Side-chain changes in a minibinder against a DUF3846 protein

The target is a DUF3846 domain-containing protein from Pseudomonadota.

Target sequence: MKALLIDPAQQTITDAEVEDATDIQRLIGFDTIESDAVGATGDRLYFDEECFIRGTTGRFQIDTVIPVAGKGVIVGTDADGNLRDVQTTAEELRGRIKFQ

Starting binder sequence: MSQAQKYRLFLAQMRVFRRNPRFYRAFLEVLSLLRVDLDDLARYIRNGREGVSELDARKYEQAFKDGRRLFRVMIRRGVIPEAYAVLLQ

However plausible they look, the structures and binding effects described here are all computed, not measured.

Is predicted binding stronger or weaker with Val73His in the binder?

Result: Much weaker, so the starting design remains the current lead. Val73, on the binder's fourth helix, rests against the target's Glu49 and Glu50. With histidine there, no reliable bound arrangement emerges, which suggests that the ring is too bulky for the space.

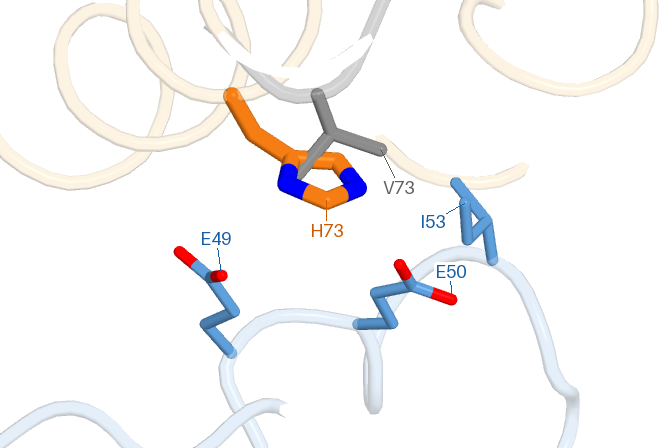
Val73His, with the old side chain in gray, the new one in orange, and target residues Glu49, Glu50 and Ile53 in blue. Each close-up shows one of several predicted models, with close polar atoms joined by dashes; the text follows the consensus of the predictions, so the two can differ.

Should the Arg22Glu/Val86Arg design bind worse than the current lead?

Result: No, it is predicted to bind about equally well, and the lead stays. On the binder's second helix, Glu22 gives up arginine's hydrogen bond to the backbone of target Ile53 but still leans on that residue, so the bond looks dispensable. Position 86, on the fifth helix, makes no lasting target contact in either form.

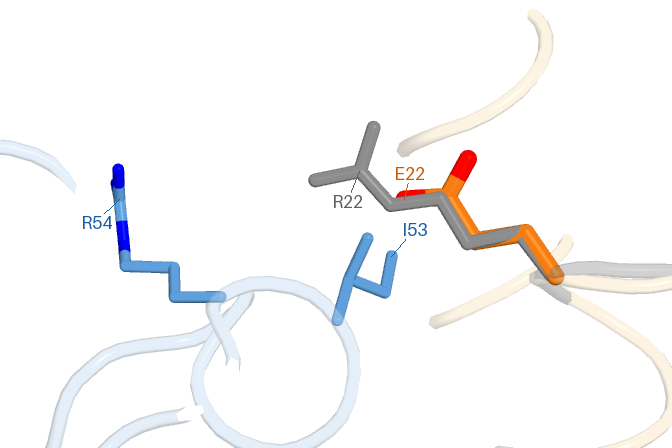
Arg22Glu beside target Ile53 and Arg54.

Is Leu33Ser/Val73Phe/Arg77His a favorable set of changes?

Result: No, it is predicted to be highly unfavorable and is dropped. In the lead, binder Leu33 lies against target Phe52 and Pro67, and binder Arg77 forms a salt bridge with target Glu50. The new design has no dependable placement on the target. Another ring at position 73 is a plausible culprit, but the changes cannot be separated.

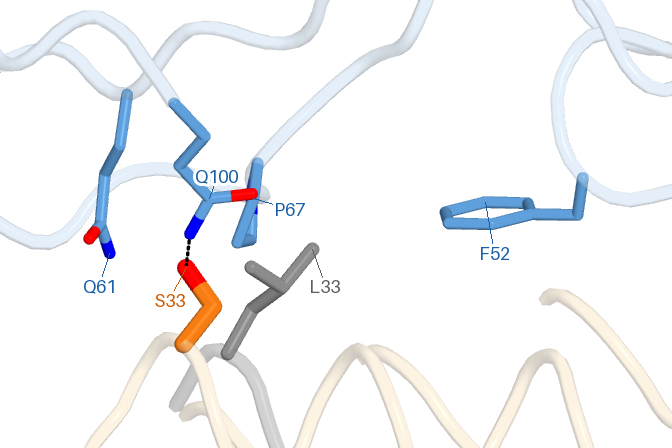
Leu33Ser with target Phe52, Gln61, Pro67 and Gln100.

With Gln62Asn in the binder, would the complex be more or less stable?

Result: More stable in the prediction, and this becomes the current lead. On the fourth helix, Gln62 touches target Val65 and Pro67, whereas the shorter asparagine keeps only Val65. Elsewhere, binder Arg69 settles against target Glu34. These small shifts do not clearly explain the gain.

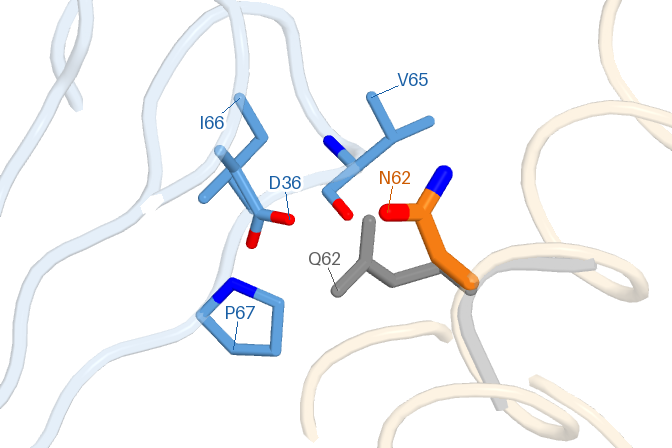
Gln62Asn with target Asp36, Val65, Ile66 and Pro67.

Does Lys6Arg/Leu11Arg qualify as an improvement?

Result: It does; predicted binding goes up, and both changes are carried forward. The two positions lie on the binder's first helix and have no persistent contact with the target before or after. Binder Glu29 now fits more closely against target Arg59, but any link to these distant changes would be indirect.

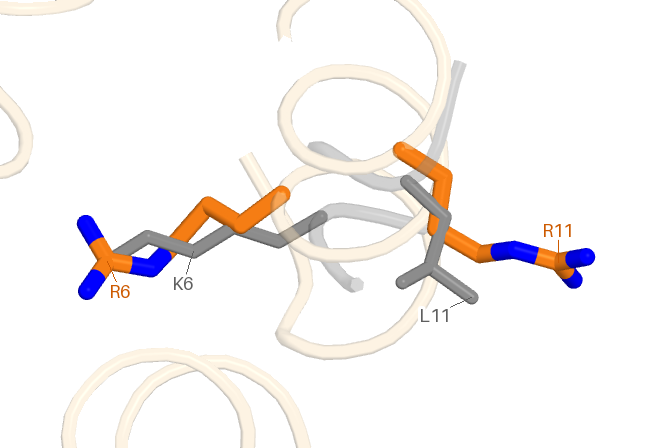
Lys6Arg/Leu11Arg, with no target residue near enough to draw.

What is the expected outcome of Asn62Arg/Asp66Asn/Arg72Lys?

Result: Likely improved binding, and the design takes over as lead. Binder Arg62 forms a salt bridge with target Asp36, hydrogen bonds to the backbone of Val65, and lies across Val65 and Pro67. Asp66Asn removes a negative charge near that same aspartate, which may ease repulsion. Lys72 lacks arginine's salt bridges to target Glu34 and Glu49 in this model, while binder Arg69 gains contact with target Phe47. No single change can take the credit.

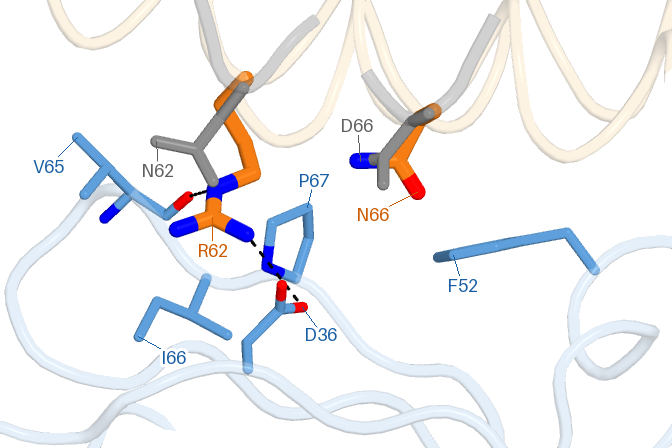
Asn62Arg/Asp66Asn with target Asp36, Phe52, Val65, Ile66 and Pro67.

Does Glu29Ser make modelled binding stronger or weaker?

Result: Far weaker, so the glutamate stays. From the binder's second helix, Glu29 pairs its charge with target Arg59 and lays its side chain against both Arg59 and Phe52. Serine is short and neutral and only grazes them. New contacts elsewhere, including binder Leu70 with target Ile53, apparently cannot compensate.

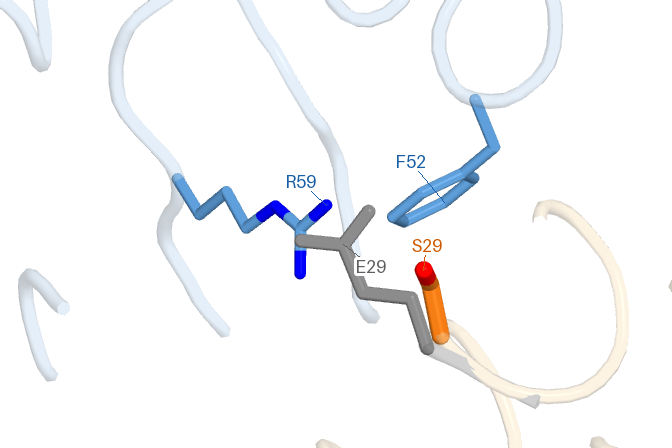
Glu29Ser beside target Phe52 and Arg59.

Should we expect Val30Ile to bind worse than the current lead?

Result: No, the prediction is about the same, and valine is retained. Either side chain meets target Phe52 from the second helix. The extra carbon of isoleucine seems to fit without adding anything useful.

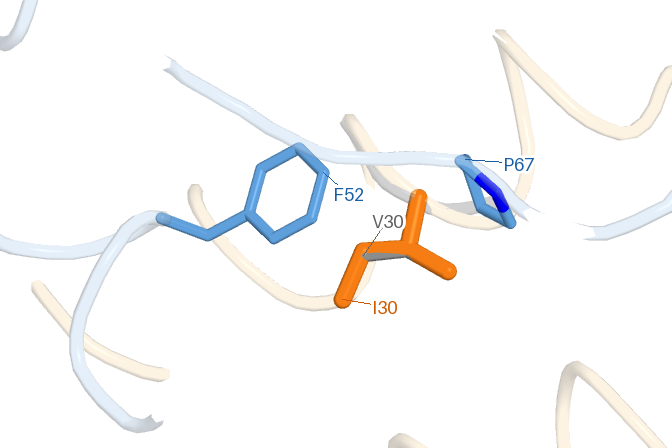
Val30Ile near target Phe52 and Pro67.

Is Ala26Phe favorable for binding?

Result: No, it is computed to be strongly unfavorable, and the lead stands. Binder Ala26 sits one helical turn from Val30 and also touches target Phe52. With phenylalanine, the binder finds no convincing docked position. Alanine's small methyl group probably lets the helix approach more closely than a ring would allow.

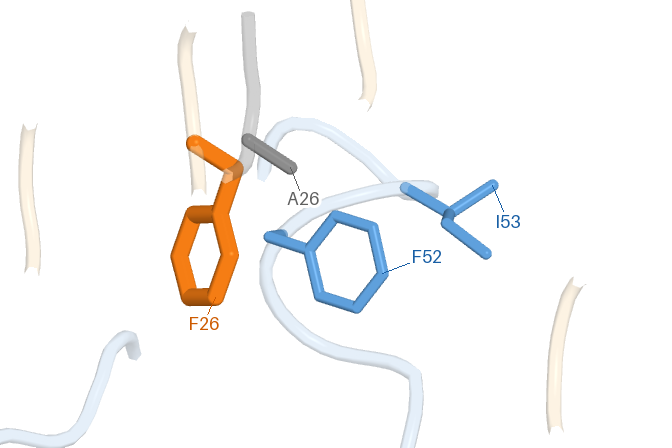
Ala26Phe next to target Phe52 and Ile53.

Would Glu29Asp leave the complex more or less stable?

Result: Much less stable, by prediction, and it is set aside. Aspartate preserves the salt bridge to target Arg59 but loses glutamate's snug fit against Phe52 and Arg59. Taken with the serine design, this suggests that charge alone is not enough at binder position 29, and that length matters too.

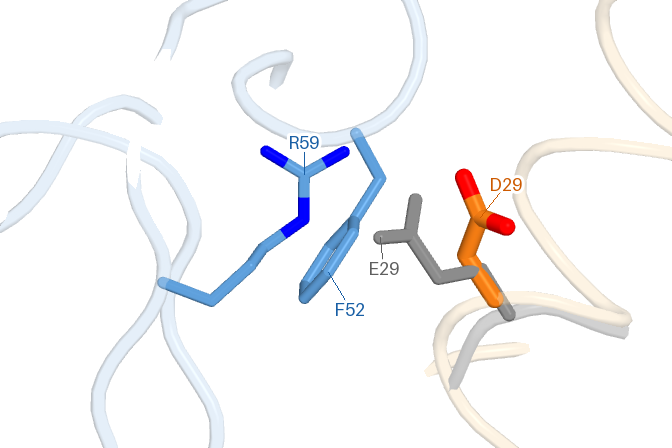
Glu29Asp beside target Phe52 and Arg59.

If only improvements are kept, does Arg62Met qualify?

Result: It qualifies; computed binding rises, and Met62 joins the lead. The binder gives up the salt bridge to target Asp36 and the hydrogen bond to the backbone of Val65. In exchange, methionine spreads over the target's Asp36, Val65, Ile66 and Pro67. A flexible, nonpolar chain seems to suit this largely hydrophobic strand surface better than a charged one.

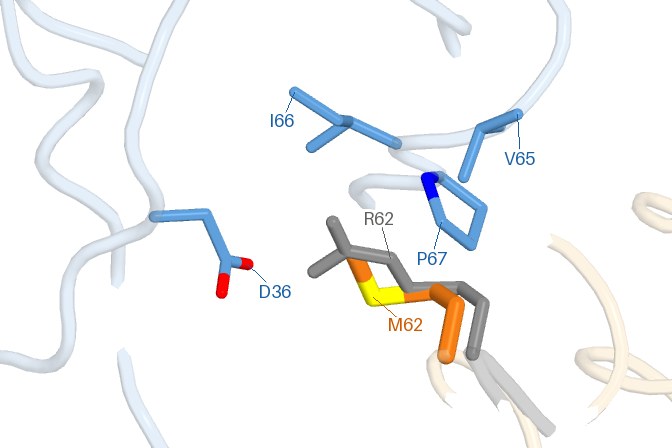
Arg62Met with target Asp36, Val65, Ile66 and Pro67.

How is Leu34Glu expected to compare with the current lead?

Result: Binding is likely impaired, so leucine stays. Binder Leu34, at the end of the second helix, covers target Val65 and Pro67. Glutamate holds on to Pro67 alone, and binder Met62 and Arg69 slip away from target Pro67 and Phe47, respectively. Placing a charge against this nonpolar patch is probably costly.

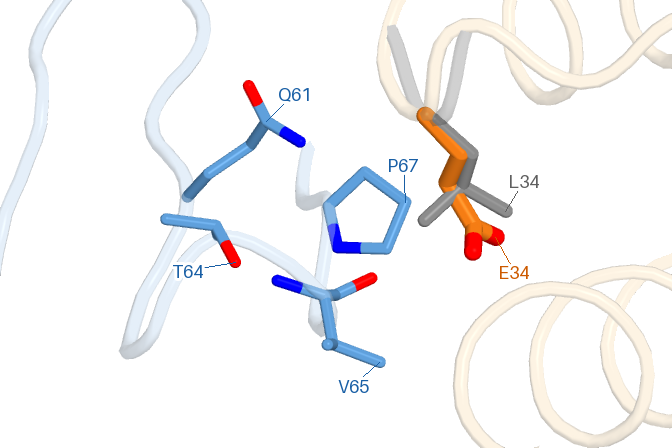
Leu34Glu with target Gln61, Thr64, Val65 and Pro67.

Which word fits the predicted binding of Leu34Val/Val73Ala, stronger or weaker?

Result: Neither; it is about equal, and the lead is unchanged. Binder Val34 keeps target Pro67 but loses Val65, and binder Ala73 keeps target Glu50 but loses Glu49. The binder's Arg69 and Lys72 pick up contacts with Glu49, perhaps offsetting the losses. Smaller nonpolar residues appear tolerable here, at least in combination.

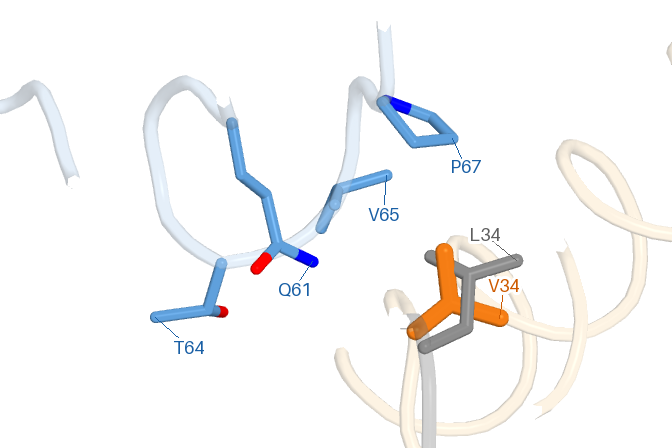
Leu34Val with target Gln61, Thr64, Val65 and Pro67.

Should Val30Tyr/Leu33Thr/Arg76Lys bind worse than the current lead?

Result: Yes, it is predicted to bind worse and is not kept. Binder Tyr30 reaches target Pro67 as well as Phe52, while binder Thr33 leaves Phe52 and hydrogen bonds to target Arg59. Binder Lys76 pairs with target Glu49 but no longer with Glu50. The binder's Glu29 also loses its close fit against Phe52 and Arg59. Any of these losses could contribute.

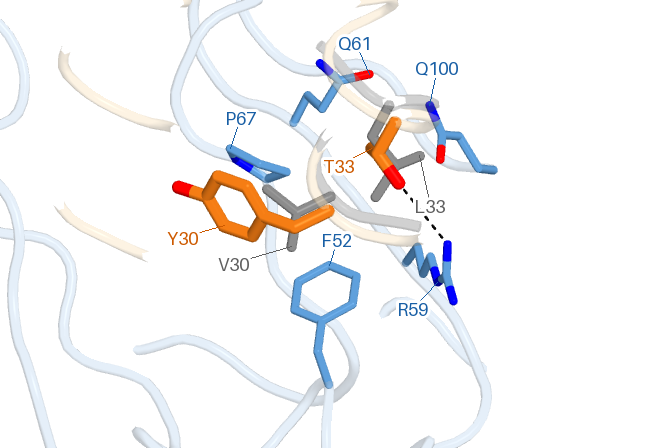
Val30Tyr/Leu33Thr with target Phe52, Arg59, Gln61, Pro67 and Gln100.

Would Lys59Thr/Arg69Gln be a favorable pair of changes?

Result: No, the prediction is very unfavorable, and neither is adopted. Binder Arg69 forms salt bridges with target Glu34 and Asp36, hydrogen bonds to the backbone of Ser35, and rests on Phe47. Neutral glutamine manages only a hydrogen bond to Glu34. Binder position 59 merely brushes the target either way, so losing the arginine is the likelier cause, though it is not tested alone.

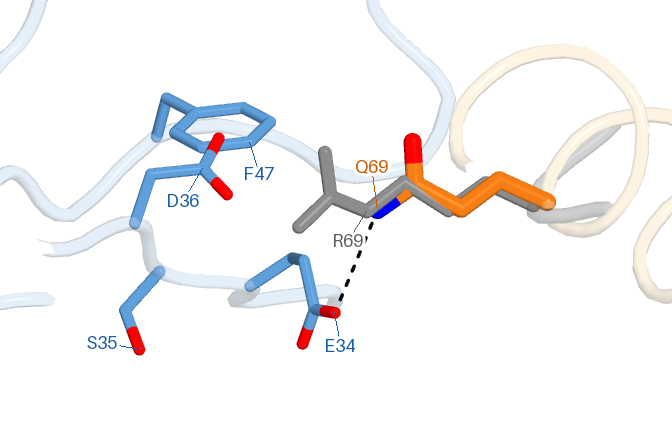
Arg69Gln with target Glu34, Ser35, Asp36 and Phe47.

If Arg22Glu/Met62Leu/Asn66Gly goes into the binder, is the complex more or less stable?

Result: Far less stable as modelled, so the lead holds. Branched Leu62 reaches only Val65 of the target patch that methionine covers. Gly66 removes a side chain that hardly meets the target, but glycine can destabilize a helix. Arg22Glu again loses its bond to the backbone of target Ile53. It was tolerated in an earlier pairing, so suspicion falls mainly on the other two changes.

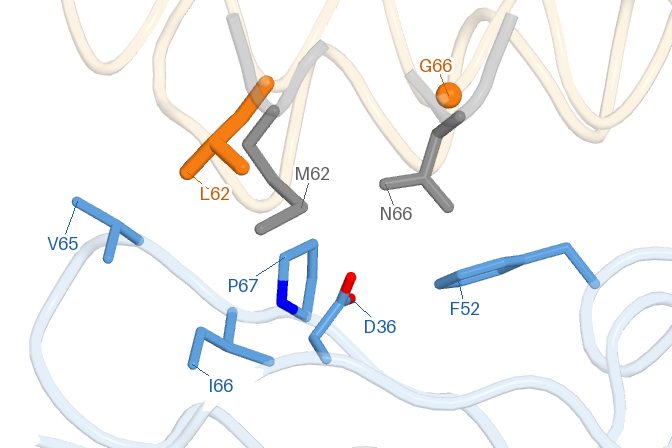
Met62Leu/Asn66Gly with target Asp36, Phe52, Val65, Ile66 and Pro67.

Does Ala26Val count as an improvement in binding?

Result: It does not; predicted binding falls sharply, and alanine stays. Valine touches target Ile53 in addition to Phe52, but binder Glu29 loosens against target Arg59, and binder Arg77 loses target Ile53. As with phenylalanine, added bulk at position 26 seems to disturb the surrounding fit.

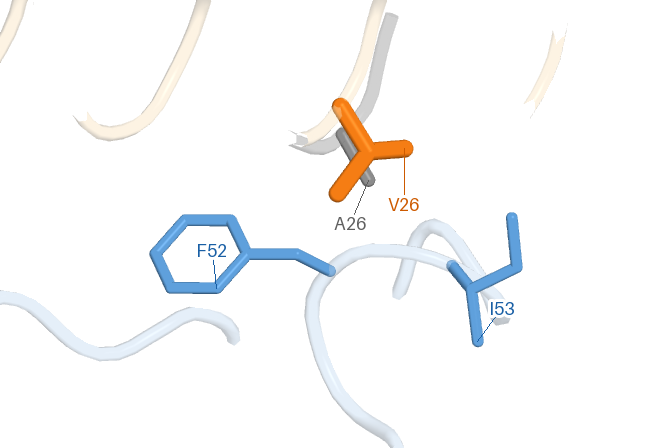
Ala26Val next to target Phe52 and Ile53.

What should we expect from Arg58Phe/Asn66Val relative to the current lead?

Result: Binding is likely to be greatly impaired, and the design is dropped. Binder Arg58 lies along target Val65, which phenylalanine only skims. Binder Val66 makes no consistent target contact, and binder Met62 loses touch with target Asp36. Poorer packing along the fourth helix may be responsible, but the share of each change is unknown.

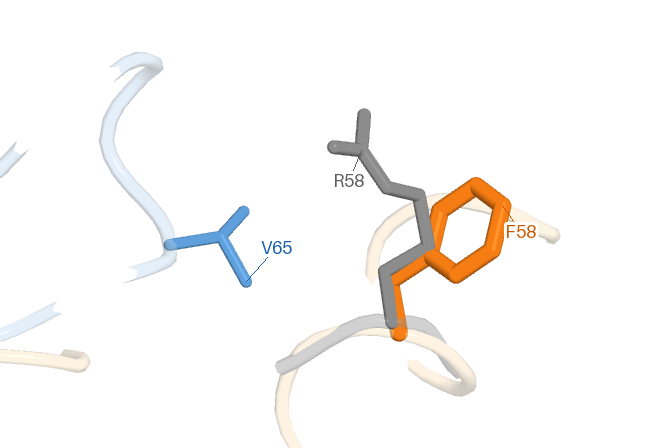
Arg58Phe beside target Val65.

The best design overall is the lead established by Arg62Met. It carries Lys6Arg/Leu11Arg/Gln62Met/Asp66Asn/Arg72Lys relative to the start, and is predicted to bind far better.

Final binder sequence: MSQAQRYRLFRAQMRVFRRNPRFYRAFLEVLSLLRVDLDDLARYIRNGREGVSELDARKYEMAFKNGRRLFKVMIRRGVIPEAYAVLLQ

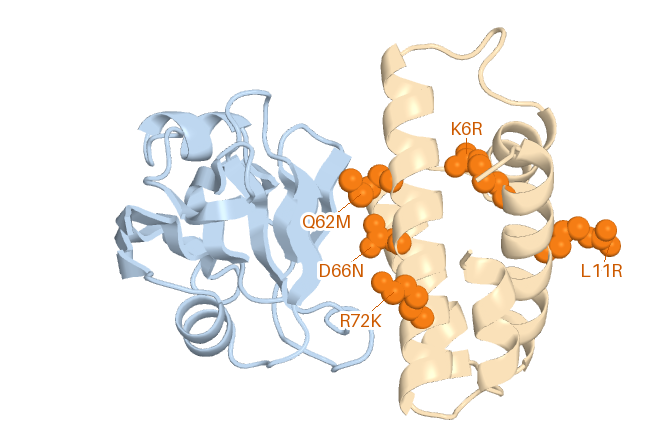
The whole final complex, with the target in pale blue, the binder in pale orange, and side chains that differ from the start as orange spheres.

The predictions favor a binder that meets this target with two helices. On the binder's second helix, they favor a close fit around target Phe52 and Pro67: a tiny alanine at 26, valine or isoleucine at 30, and nonpolar residues such as leucine at 33 and 34. Position 29 does best as glutamate, which has both the charge to pair with target Arg59 and the length to lie against Phe52.

On the fourth helix, they favor methionine at 62 to cover the target strand from Val65 to Pro67, and a small nonpolar residue at 73. Positive side chains face the target's acidic Glu34, Asp36, Glu49 and Glu50. Binder Arg69 appears central, supported by Lys65, Lys72, Arg76 and Arg77, although that evidence comes from contacts and combined changes. Asn66 and the arginines at 6 and 11 likewise arrive only in combined changes, so their individual value is uncertain.

The clearest things to avoid, according to the predictions, are extra bulk at binder position 26, a shorter side chain at 29, a negative charge at 34 and a ring at 73.